The target is an HPr family phosphocarrier protein from Bacillota.

Target sequence: MKEITYKIKDKIGIHARPAGLLVKKASEFKSEISLSLGEKTVDAKKIFGVMSLGAKCGDEIRLAINGSDEETAQKELSAFLEENI

Starting nanobody, numbered sequentially along the chain: QVQLVESVGGLVQPGDSLRLSCAASGPGVSTYSMAWFRQVPGKEREFVSHISTSGKPINADSVEGRFTISRDSAKRTVYLQMNTLAPEDTAAYYCAAIPEDYDYTYFGDGEISWGQGTLVTVSS

Structure prediction before any mutation:
């Protein structure tokens, strides 16, 4: 299992388009990927789950990555977050 | 091409309830999932609620416990029951019909069918 902790920089947060980009990126990997905000956890590959969190600028999110490609996924998702979220 | 017709919204007081409906018609509409979004002028369109083609609902955290999406597949109508309304719920509400294979990186483009929007005003 690999984890990412990330503080959202986007002024609007993870709204519809950033959520779609995140879900598409997460879906490139075979690993199971969960996204958490506080005590709420959703499947990072499910767009309406991701949007349901309502994550905002300054919120700290966590991704948990578990699977055969988890090391590659961690590196690529970390870079994705820095560039897009 | 799928067409959506939303019910008339309303002006209500804090704590009131309101039920919105959205009638969907067109080829293949039963294979679409349905959603509600809302928009305050000057802000981005905000996710409110979604119901999958199998009928599984999910709400935005901001409305969880207050709003309920449902669908009557026999009538091809989706509903949003809005309870305990507050001034911050004031917005134009849009229903959406979303193809199963929609690429969400292009959210809001022409492949999503949108209603015309209906205004809900919660007075303070």
């Amino acid at each position: 299992m690999k984890e990412i902790t990330y503080k959202i920089k986007d002024k609007i947060g993870i709204h519809a388009r950033p959520a779609g980009l995140l879900v598409k990126k997460a879906s490139e990997f075979k690993s199971e990927i969960s996204l958490s905000l506080g005590e709420k956890t959703v499947d990072a590959k499910k767009i309406f789950g991701v949007m349901s969190l309502g994550a905002k600028c300054g919120d700290e999110i966590r991704l948990a990555i578990n699977g055969s490609d988890e090391e590659t996924a961690q590196k690529e998702l970390s870079a994705f977050l820095e560039e897009n979220i | 091409q799928v067409q959506l017709v939303e019910s008339v919204g309303g002006l209500v007081q804090p704590g009131d309830s309101l039920r919105l409906s959205c009638a969907a018609s067109g080829p293949g509409v039963s294979t679409y999932s349905m959603a509600w979004f809302r928009q305050v002028p000057g802000k981005e369109r905000e996710f409110v609620s979604h119901i999958s083609t199998s009928g599984k609902p999910i709400n935005a955290d901001s409305v969880e416990g207050r709003f309920t999406i449902s669908r009557d597949s026999a009538k091809r109508t989706v509903y949003l029951q809005m309870n305990t309304l507050a001034p911050e719920d004031t917005a134009a509400y849009y229903c959406a019909a979303i193809p199963e294979d929609y690429d969400y990186t292009y959210f809001g483009d022409g492949e999503i069918s949108w209603g015309q929007g209906t205004l809900v005003t919660v007075s303070s």

All structures and binding effects here are predictions from computer-generated interfaces, not measurements.

## Variant 1: Y104H

The starting design is the current lead, and its Tyr104, in CDR3, rests against the target's Ile47 and Phe48. With Y104H, the predicted binding verdict is: worsened.

His104 only grazes the target's Lys45, and the pose shifts. The binder's Phe107 moves onto Ile47 and Phe48, while its Ile58 and Thr105 lose the target's Ser52 and Leu21, respectively. A smaller, more polar ring probably covers this hydrophobic patch poorly.

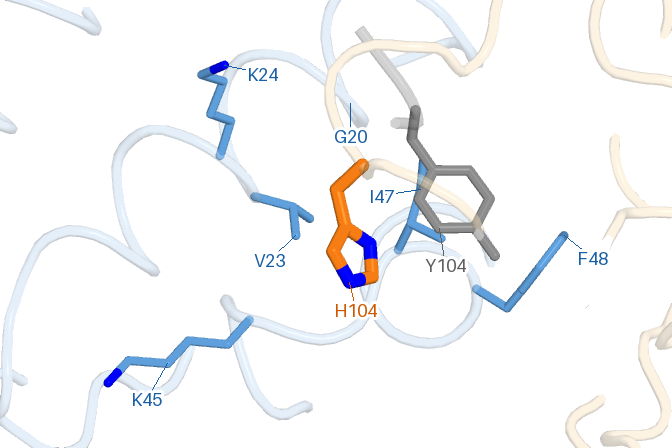
Y104H near the target's Ile47, Phe48 and Lys45, with the old side chain gray, the new one orange and target residues blue. Dashes in these pictures mark polar contacts in a single prediction; the discussion ignores those that don't recur across predictions.

## Variant 2: H50Y

The binder's His50, in CDR2, lies against the target's Phe48. In the prediction, H50Y seems to hurt binding badly.

The variant has no reliable placement on the target, so there are no new contacts to interpret. Tyrosine keeps an aromatic ring but is longer, and may not fit the space beside Phe48.

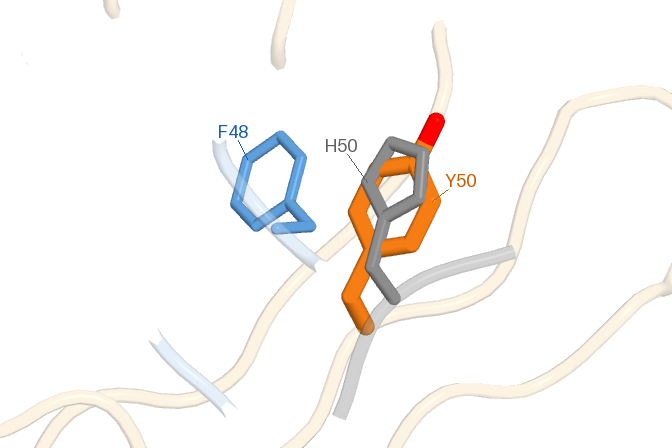
H50Y beside the target's Phe48.

## Variant 3: I58Y

Ile58, also in the binder's CDR2, touches the target's Phe48 and Ser52. Against the current lead, the predicted binding of I58Y is judged far worse.

No trustworthy arrangement of the complex emerges. Isoleucine is compact and branches close to the backbone, and a long, rigid ring in its place may crowd the target helix.

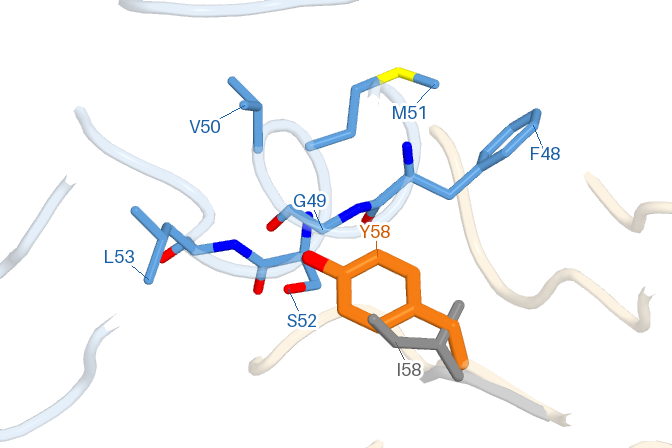
I58Y laid onto the earlier design's pose, near the target's Phe48, Met51 and Ser52.

## Variant 4: I58T

I58T puts threonine at the same contact with the target's Phe48 and Ser52. The predicted verdict is roughly steady, and the current lead stays.

Thr58 keeps Phe48 but loses Ser52. Elsewhere, the binder's Asp109 gains a salt bridge with the target's Arg17, while its Lys56 comes near the like-charged target Lys46; these effects may offset each other. Threonine branches as isoleucine does, which may be why it is tolerated.

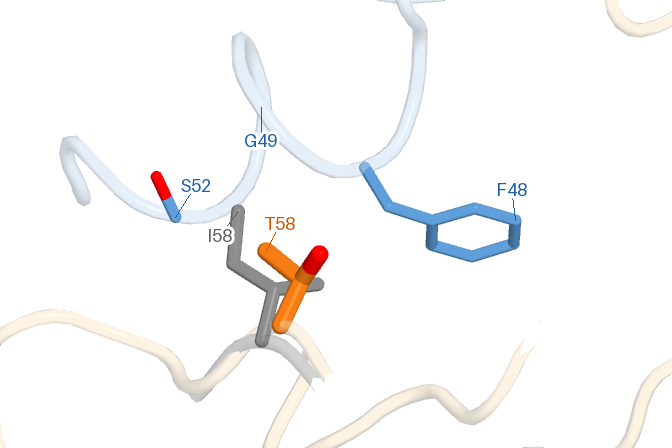
I58T with the target's Phe48, Gly49 and Ser52.

## Variant 5: I58K

I58K replaces the binder's isoleucine, next to the target's Phe48 and Ser52, with lysine. The substitution seems to hurt predicted binding severely.

The modelled binder finds no dependable position. Lysine is long and charged, and keeping a charge away from water beside a phenyl ring is likely to be costly.

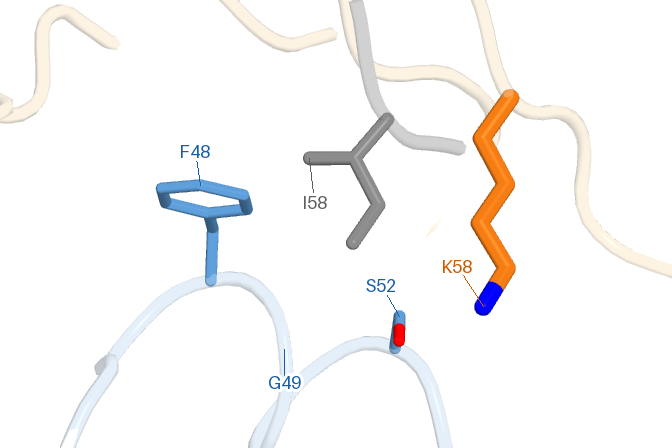
I58K with the target's Phe48, Gly49 and Ser52.

## Variant 6: I58F

I58F keeps the binder's side chain hydrophobic where Ile58 meets the target's Phe48 and Ser52. Its computed binding is judged far worse than the current lead's.

Again the placement is uncertain. Phenylalanine has neither tyrosine's hydroxyl nor lysine's charge, so polarity alone cannot explain the results here. Size and shape fit them better, since only the small, branched threonine matches isoleucine.

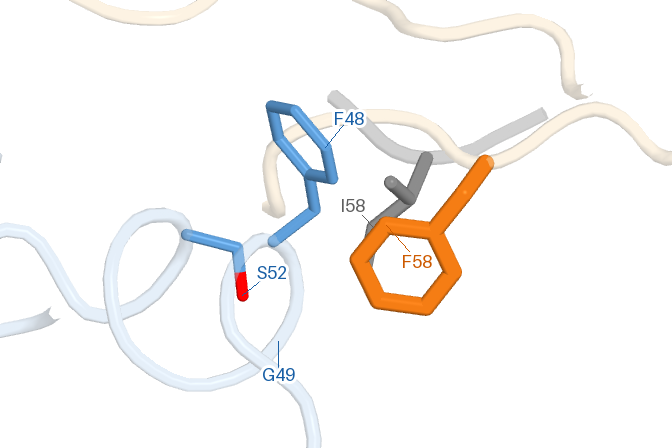
I58F with the target's Phe48, Gly49 and Ser52.

## Variant 7: D103I

The binder's Asp103, in CDR3, forms a salt bridge with the target's Lys24. With D103I, predicted binding worsens.

The complex cannot be modelled with confidence. Isoleucine cannot pair with a positive charge, so the loss of the salt bridge is a plausible cause.

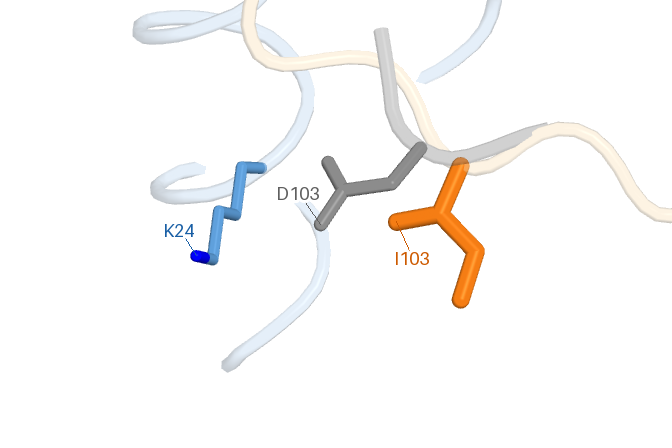
D103I beside the target's Lys24.

## Variant 8: Y104K

Y104K swaps the binder's ring on the target's Ile47 and Phe48 for a flexible, positively charged chain. In the model, it seems to hurt binding.

The pose moves, and Lys104 merely brushes the target's Val23 and Lys45. The binder's Glu44 gains a hydrogen bond to the target's His15, but its Thr105 leaves the target's Leu21. As with histidine, the likely problem is the loss of a broad hydrophobic face.

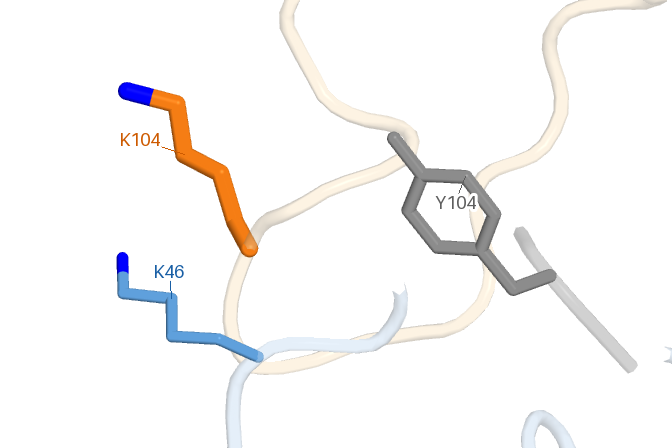
Y104K near the target's Lys46, with the old binder laid onto the new pose.

## Variant 9: D103Y

D103Y puts tyrosine in place of the binder's aspartate that pairs with the target's Lys24. Compared with the current lead, its predicted binding is judged worse.

Tyr103 makes no lasting contact. The binder's Phe107 picks up the target's Ile47, but its Asp61 and Thr105 lose their packing with the target's Lys40 and Leu21, respectively. Both replacements for Asp103 remove its charge, which suggests that the charge helps in this design.

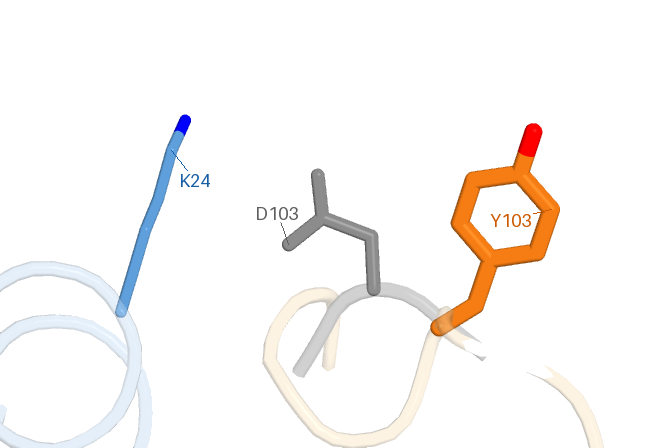
D103Y beside the target's Lys24.

## Variant 10: H50K

H50K places lysine where the binder's His50 meets the target's Phe48. The predicted binding verdict: greatly worsened.

No credible pose is found. Tyrosine and lysine differ chemically but both reach farther than histidine, so this spot may need a short, flat side chain.

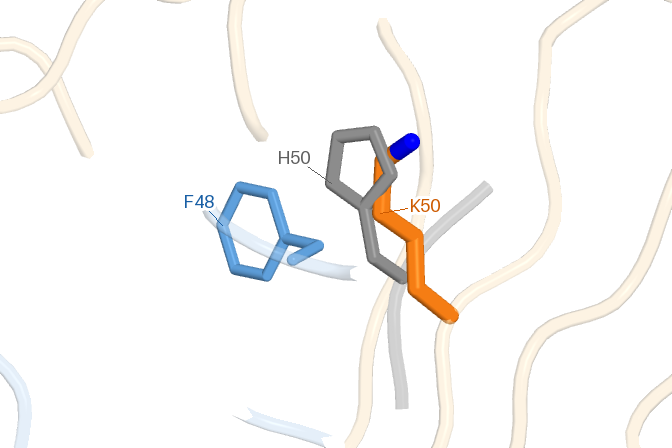
H50K beside the target's Phe48.

## Variant 11: Y104D

Y104D exchanges the binder's tyrosine on the target's Ile47 and Phe48 for a short acid. It seems to hurt computed binding.

Asp104 makes only glancing contact with the target's Val23, Lys45, Lys46 and Ile47, and the nearby lysines do not rescue it. With either charge faring poorly, nonpolar surface appears to be what this position needs.

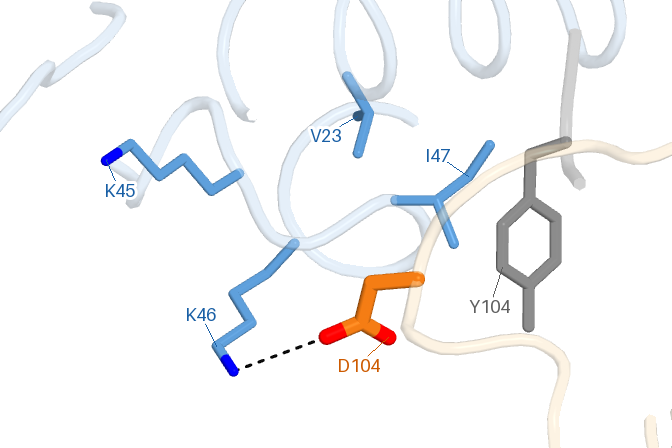
Y104D near the target's Val23, Lys45, Lys46 and Ile47, with the old binder laid onto the new pose.

## Variant 12: I98R

Ile98, early in the binder's CDR3, is another neighbor of the target's Phe48. Set against the current lead, I98R is judged far worse in predicted binding.

The model yields no convincing complex. Arginine probably brings too much length and charge to the snug group of binder residues around Phe48, although a single variant cannot separate those effects.

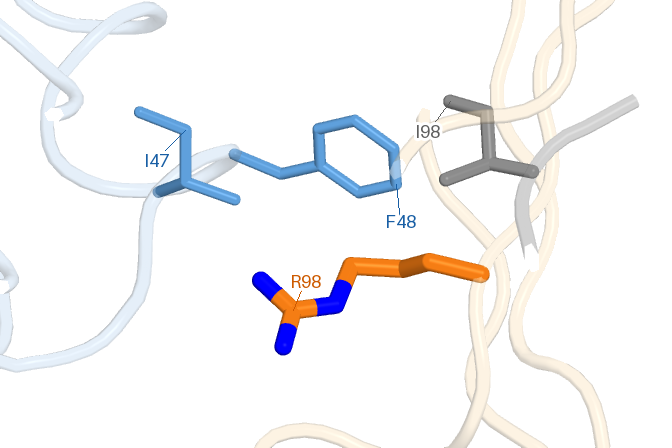
I98R with the target's Ile47 and Phe48.

## Variant 13: T105V

The binder's Thr105, in CDR3, touches the target's Leu21 and Lys24 and makes a hydrogen bond, involving the backbone, with its Arg17. With T105V, the predicted verdict is: worsened.

Val105 holds no consistent contact. The binder's Glu44 gains the target's His15, while its Asp61 stops packing against the target's Lys40. Valine has nearly the shape of threonine, so the missing hydroxyl may matter, perhaps in positioning the loop.

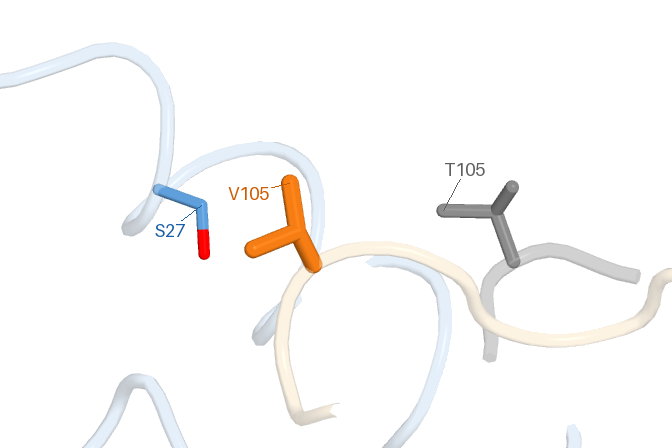
T105V near the target's Ser27, with the old binder laid onto the new pose.

## Variant 14: Y104W

Y104W enlarges the binder's ring that lies on the target's Ile47 and Phe48. In the prediction it seems to help binding, and this variant becomes the current lead.

Trp104 keeps both partners and also reaches the target's Ala16 and Met51, while the binder's Thr105 adds contact with the target's Gly20. The fused rings of tryptophan appear to cover more of the hydrophobic surface between the target's helices. That reading also fits histidine, lysine and aspartate, which all offer less nonpolar area than tyrosine.

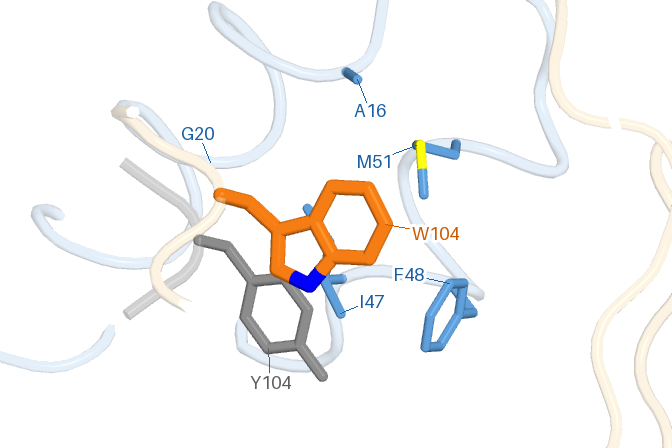
Y104W with the target's Ala16, Gly20, Ile47, Phe48 and Met51.

## Variant 15: G108Y

In the current lead, which now carries Trp104, the CDR3 residue Gly108 only skims the target's Arg17. The predicted binding of G108Y is judged worse.

Tyr108 finds no stable partner on the target, so the contacts explain little. Glycine allows backbone angles that other residues resist, and the loop may need that freedom.

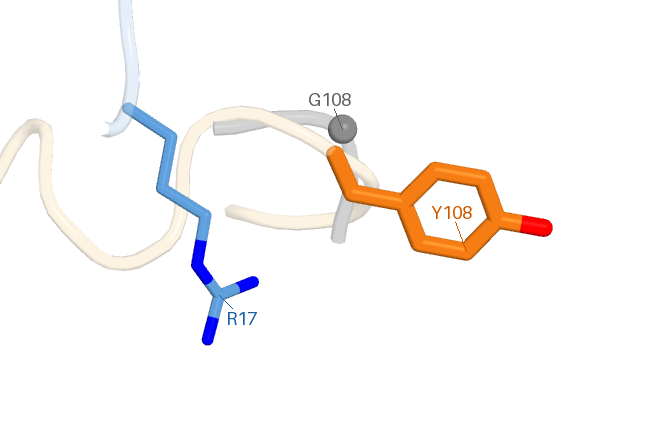
G108Y beside the target's Arg17.

## Variant 16: F107L

The current lead's Phe107, in CDR3, sits against the target's Ala16 and Arg17, with a backbone hydrogen bond to Arg17. With F107L, modelled binding worsens.

Leu107 still touches Arg17 but loses Ala16 and the hydrogen bond, although the binder's framework residue Phe37 gains the target's Met51. Leucine is hydrophobic too, so the flat shape and reach of the ring are probably what it lacks.

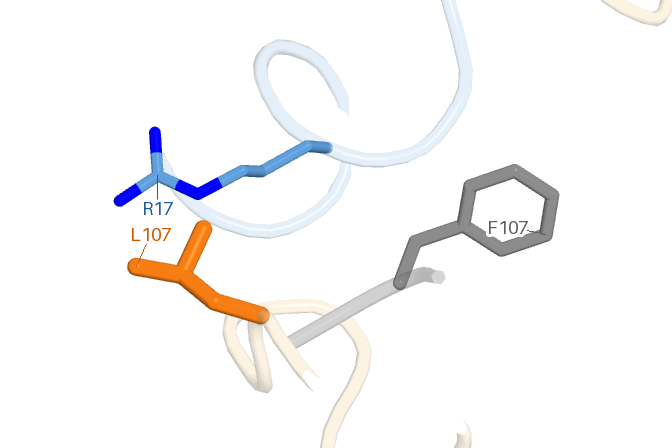
F107L near the target's Arg17, with the old binder laid onto the new pose.

## Variant 17: F107Y

F107Y adds a hydroxyl to the binder's ring beside the target's Ala16 and Arg17. It seems to help predicted binding, and the current lead now carries both Y104W and F107Y.

Tyr107 keeps both contacts and the backbone hydrogen bond. The binder's Phe37 gains the target's Met51, but it does so with leucine too, so that alone cannot account for the result. An aromatic ring seems to suit this site; the contacts do not show why tyrosine is favored over phenylalanine.

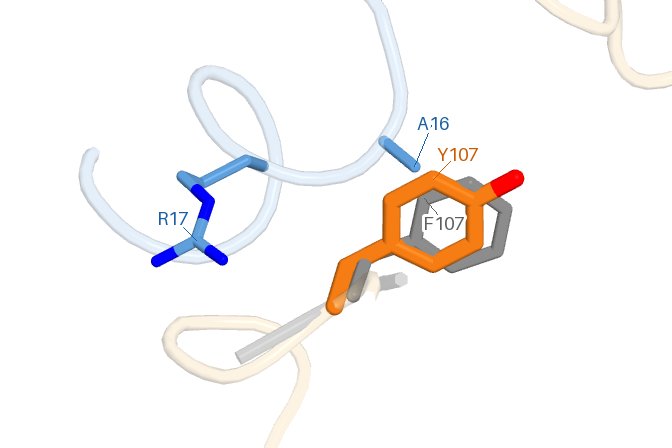
F107Y with the target's Ala16 and Arg17.

## Variant 18: Y107D

Y107D replaces the binder's tyrosine on the target's Ala16 and Arg17 with an acid. Relative to the current lead, its predicted binding is judged worse.

Asp107 touches Arg17 but forms no salt bridge, and Ala16 and the hydrogen bond are lost. The binder's Asp109 also loses the salt bridge it makes with Arg17 in the current lead, and its Glu44 leaves the target's His15. An opposite charge does not seem to make up for the ring.

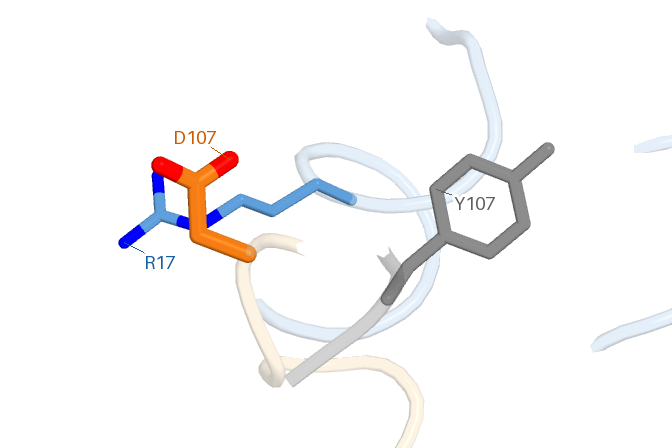
Y107D near the target's Arg17, with the old binder laid onto the new pose.

## Variant 19: Y106L

The binder's Tyr106, in CDR3, makes only faint contact with the target's Arg17. With Y106L, the predicted binding verdict is: worsened.

Leu106 touches Arg17 just as lightly, but the binder's Phe37, Glu44 and Tyr107 lose the target's Met51, His15 and Ala16, respectively. Tyr106 may therefore act indirectly, supporting the loop so that other residues meet the target.

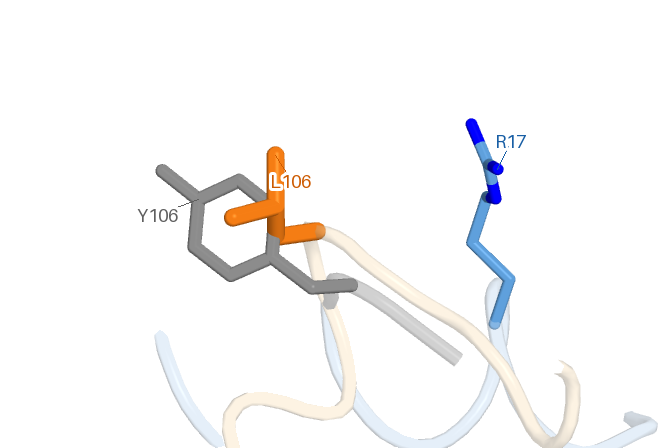
Y106L beside the target's Arg17.

## What the target wants

The best design overall carries Y104W and F107Y. It is predicted to bind far better than the start, with a confidently modelled interface.

Final sequence: QVQLVESVGGLVQPGDSLRLSCAASGPGVSTYSMAWFRQVPGKEREFVSHISTSGKPINADSVEGRFTISRDSAKRTVYLQMNTLAPEDTAAYYCAAIPEDYDWTYYGDGEISWGQGTLVTVSS

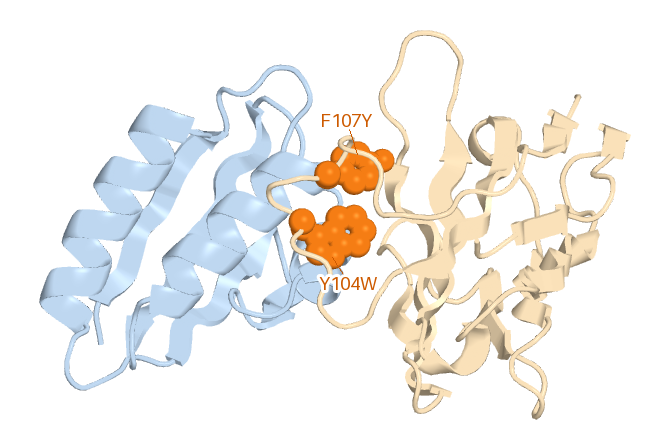
The whole final complex, with the target pale blue, the binder pale orange and the side chains that differ from the start as orange spheres.

The predictions favor a close fit around the target's Phe48, which is surrounded by the binder's Phe47, His50, Ile58, Ile98 and Trp104. They favor histidine at 50, a compact branched residue (isoleucine or threonine) at 58 and isoleucine at 98. Long charged chains at these three positions, or bigger rings at 50 and 58, bring the largest predicted losses.

Added bulk is favored at binder position 104, where tryptophan spans the target's Ala16, Ile47, Phe48 and Met51; smaller polar or charged residues are best avoided. Along the target's Ala16 to Lys24 stretch, the predictions favor threonine at binder position 105 and an aromatic ring, preferably tyrosine, at 107. They also favor keeping the binder's Tyr106 and Gly108, despite little direct contact, and Asp103, although its salt bridge with Lys24 is not among the final contacts.

The remaining contacts are not tested by substitution. The binder's Asp61 pairs with the target's Lys40 and shares a backbone hydrogen bond with its Ser52, and Asp109 pairs with the target's Arg17. From the framework, Phe37 and Phe47 meet the target's Met51, and Glu44 meets its Ile12 and His15. Overall, the predictions favor a well-fitted, largely hydrophobic center, with acidic binder residues facing the target's nearby positive charges.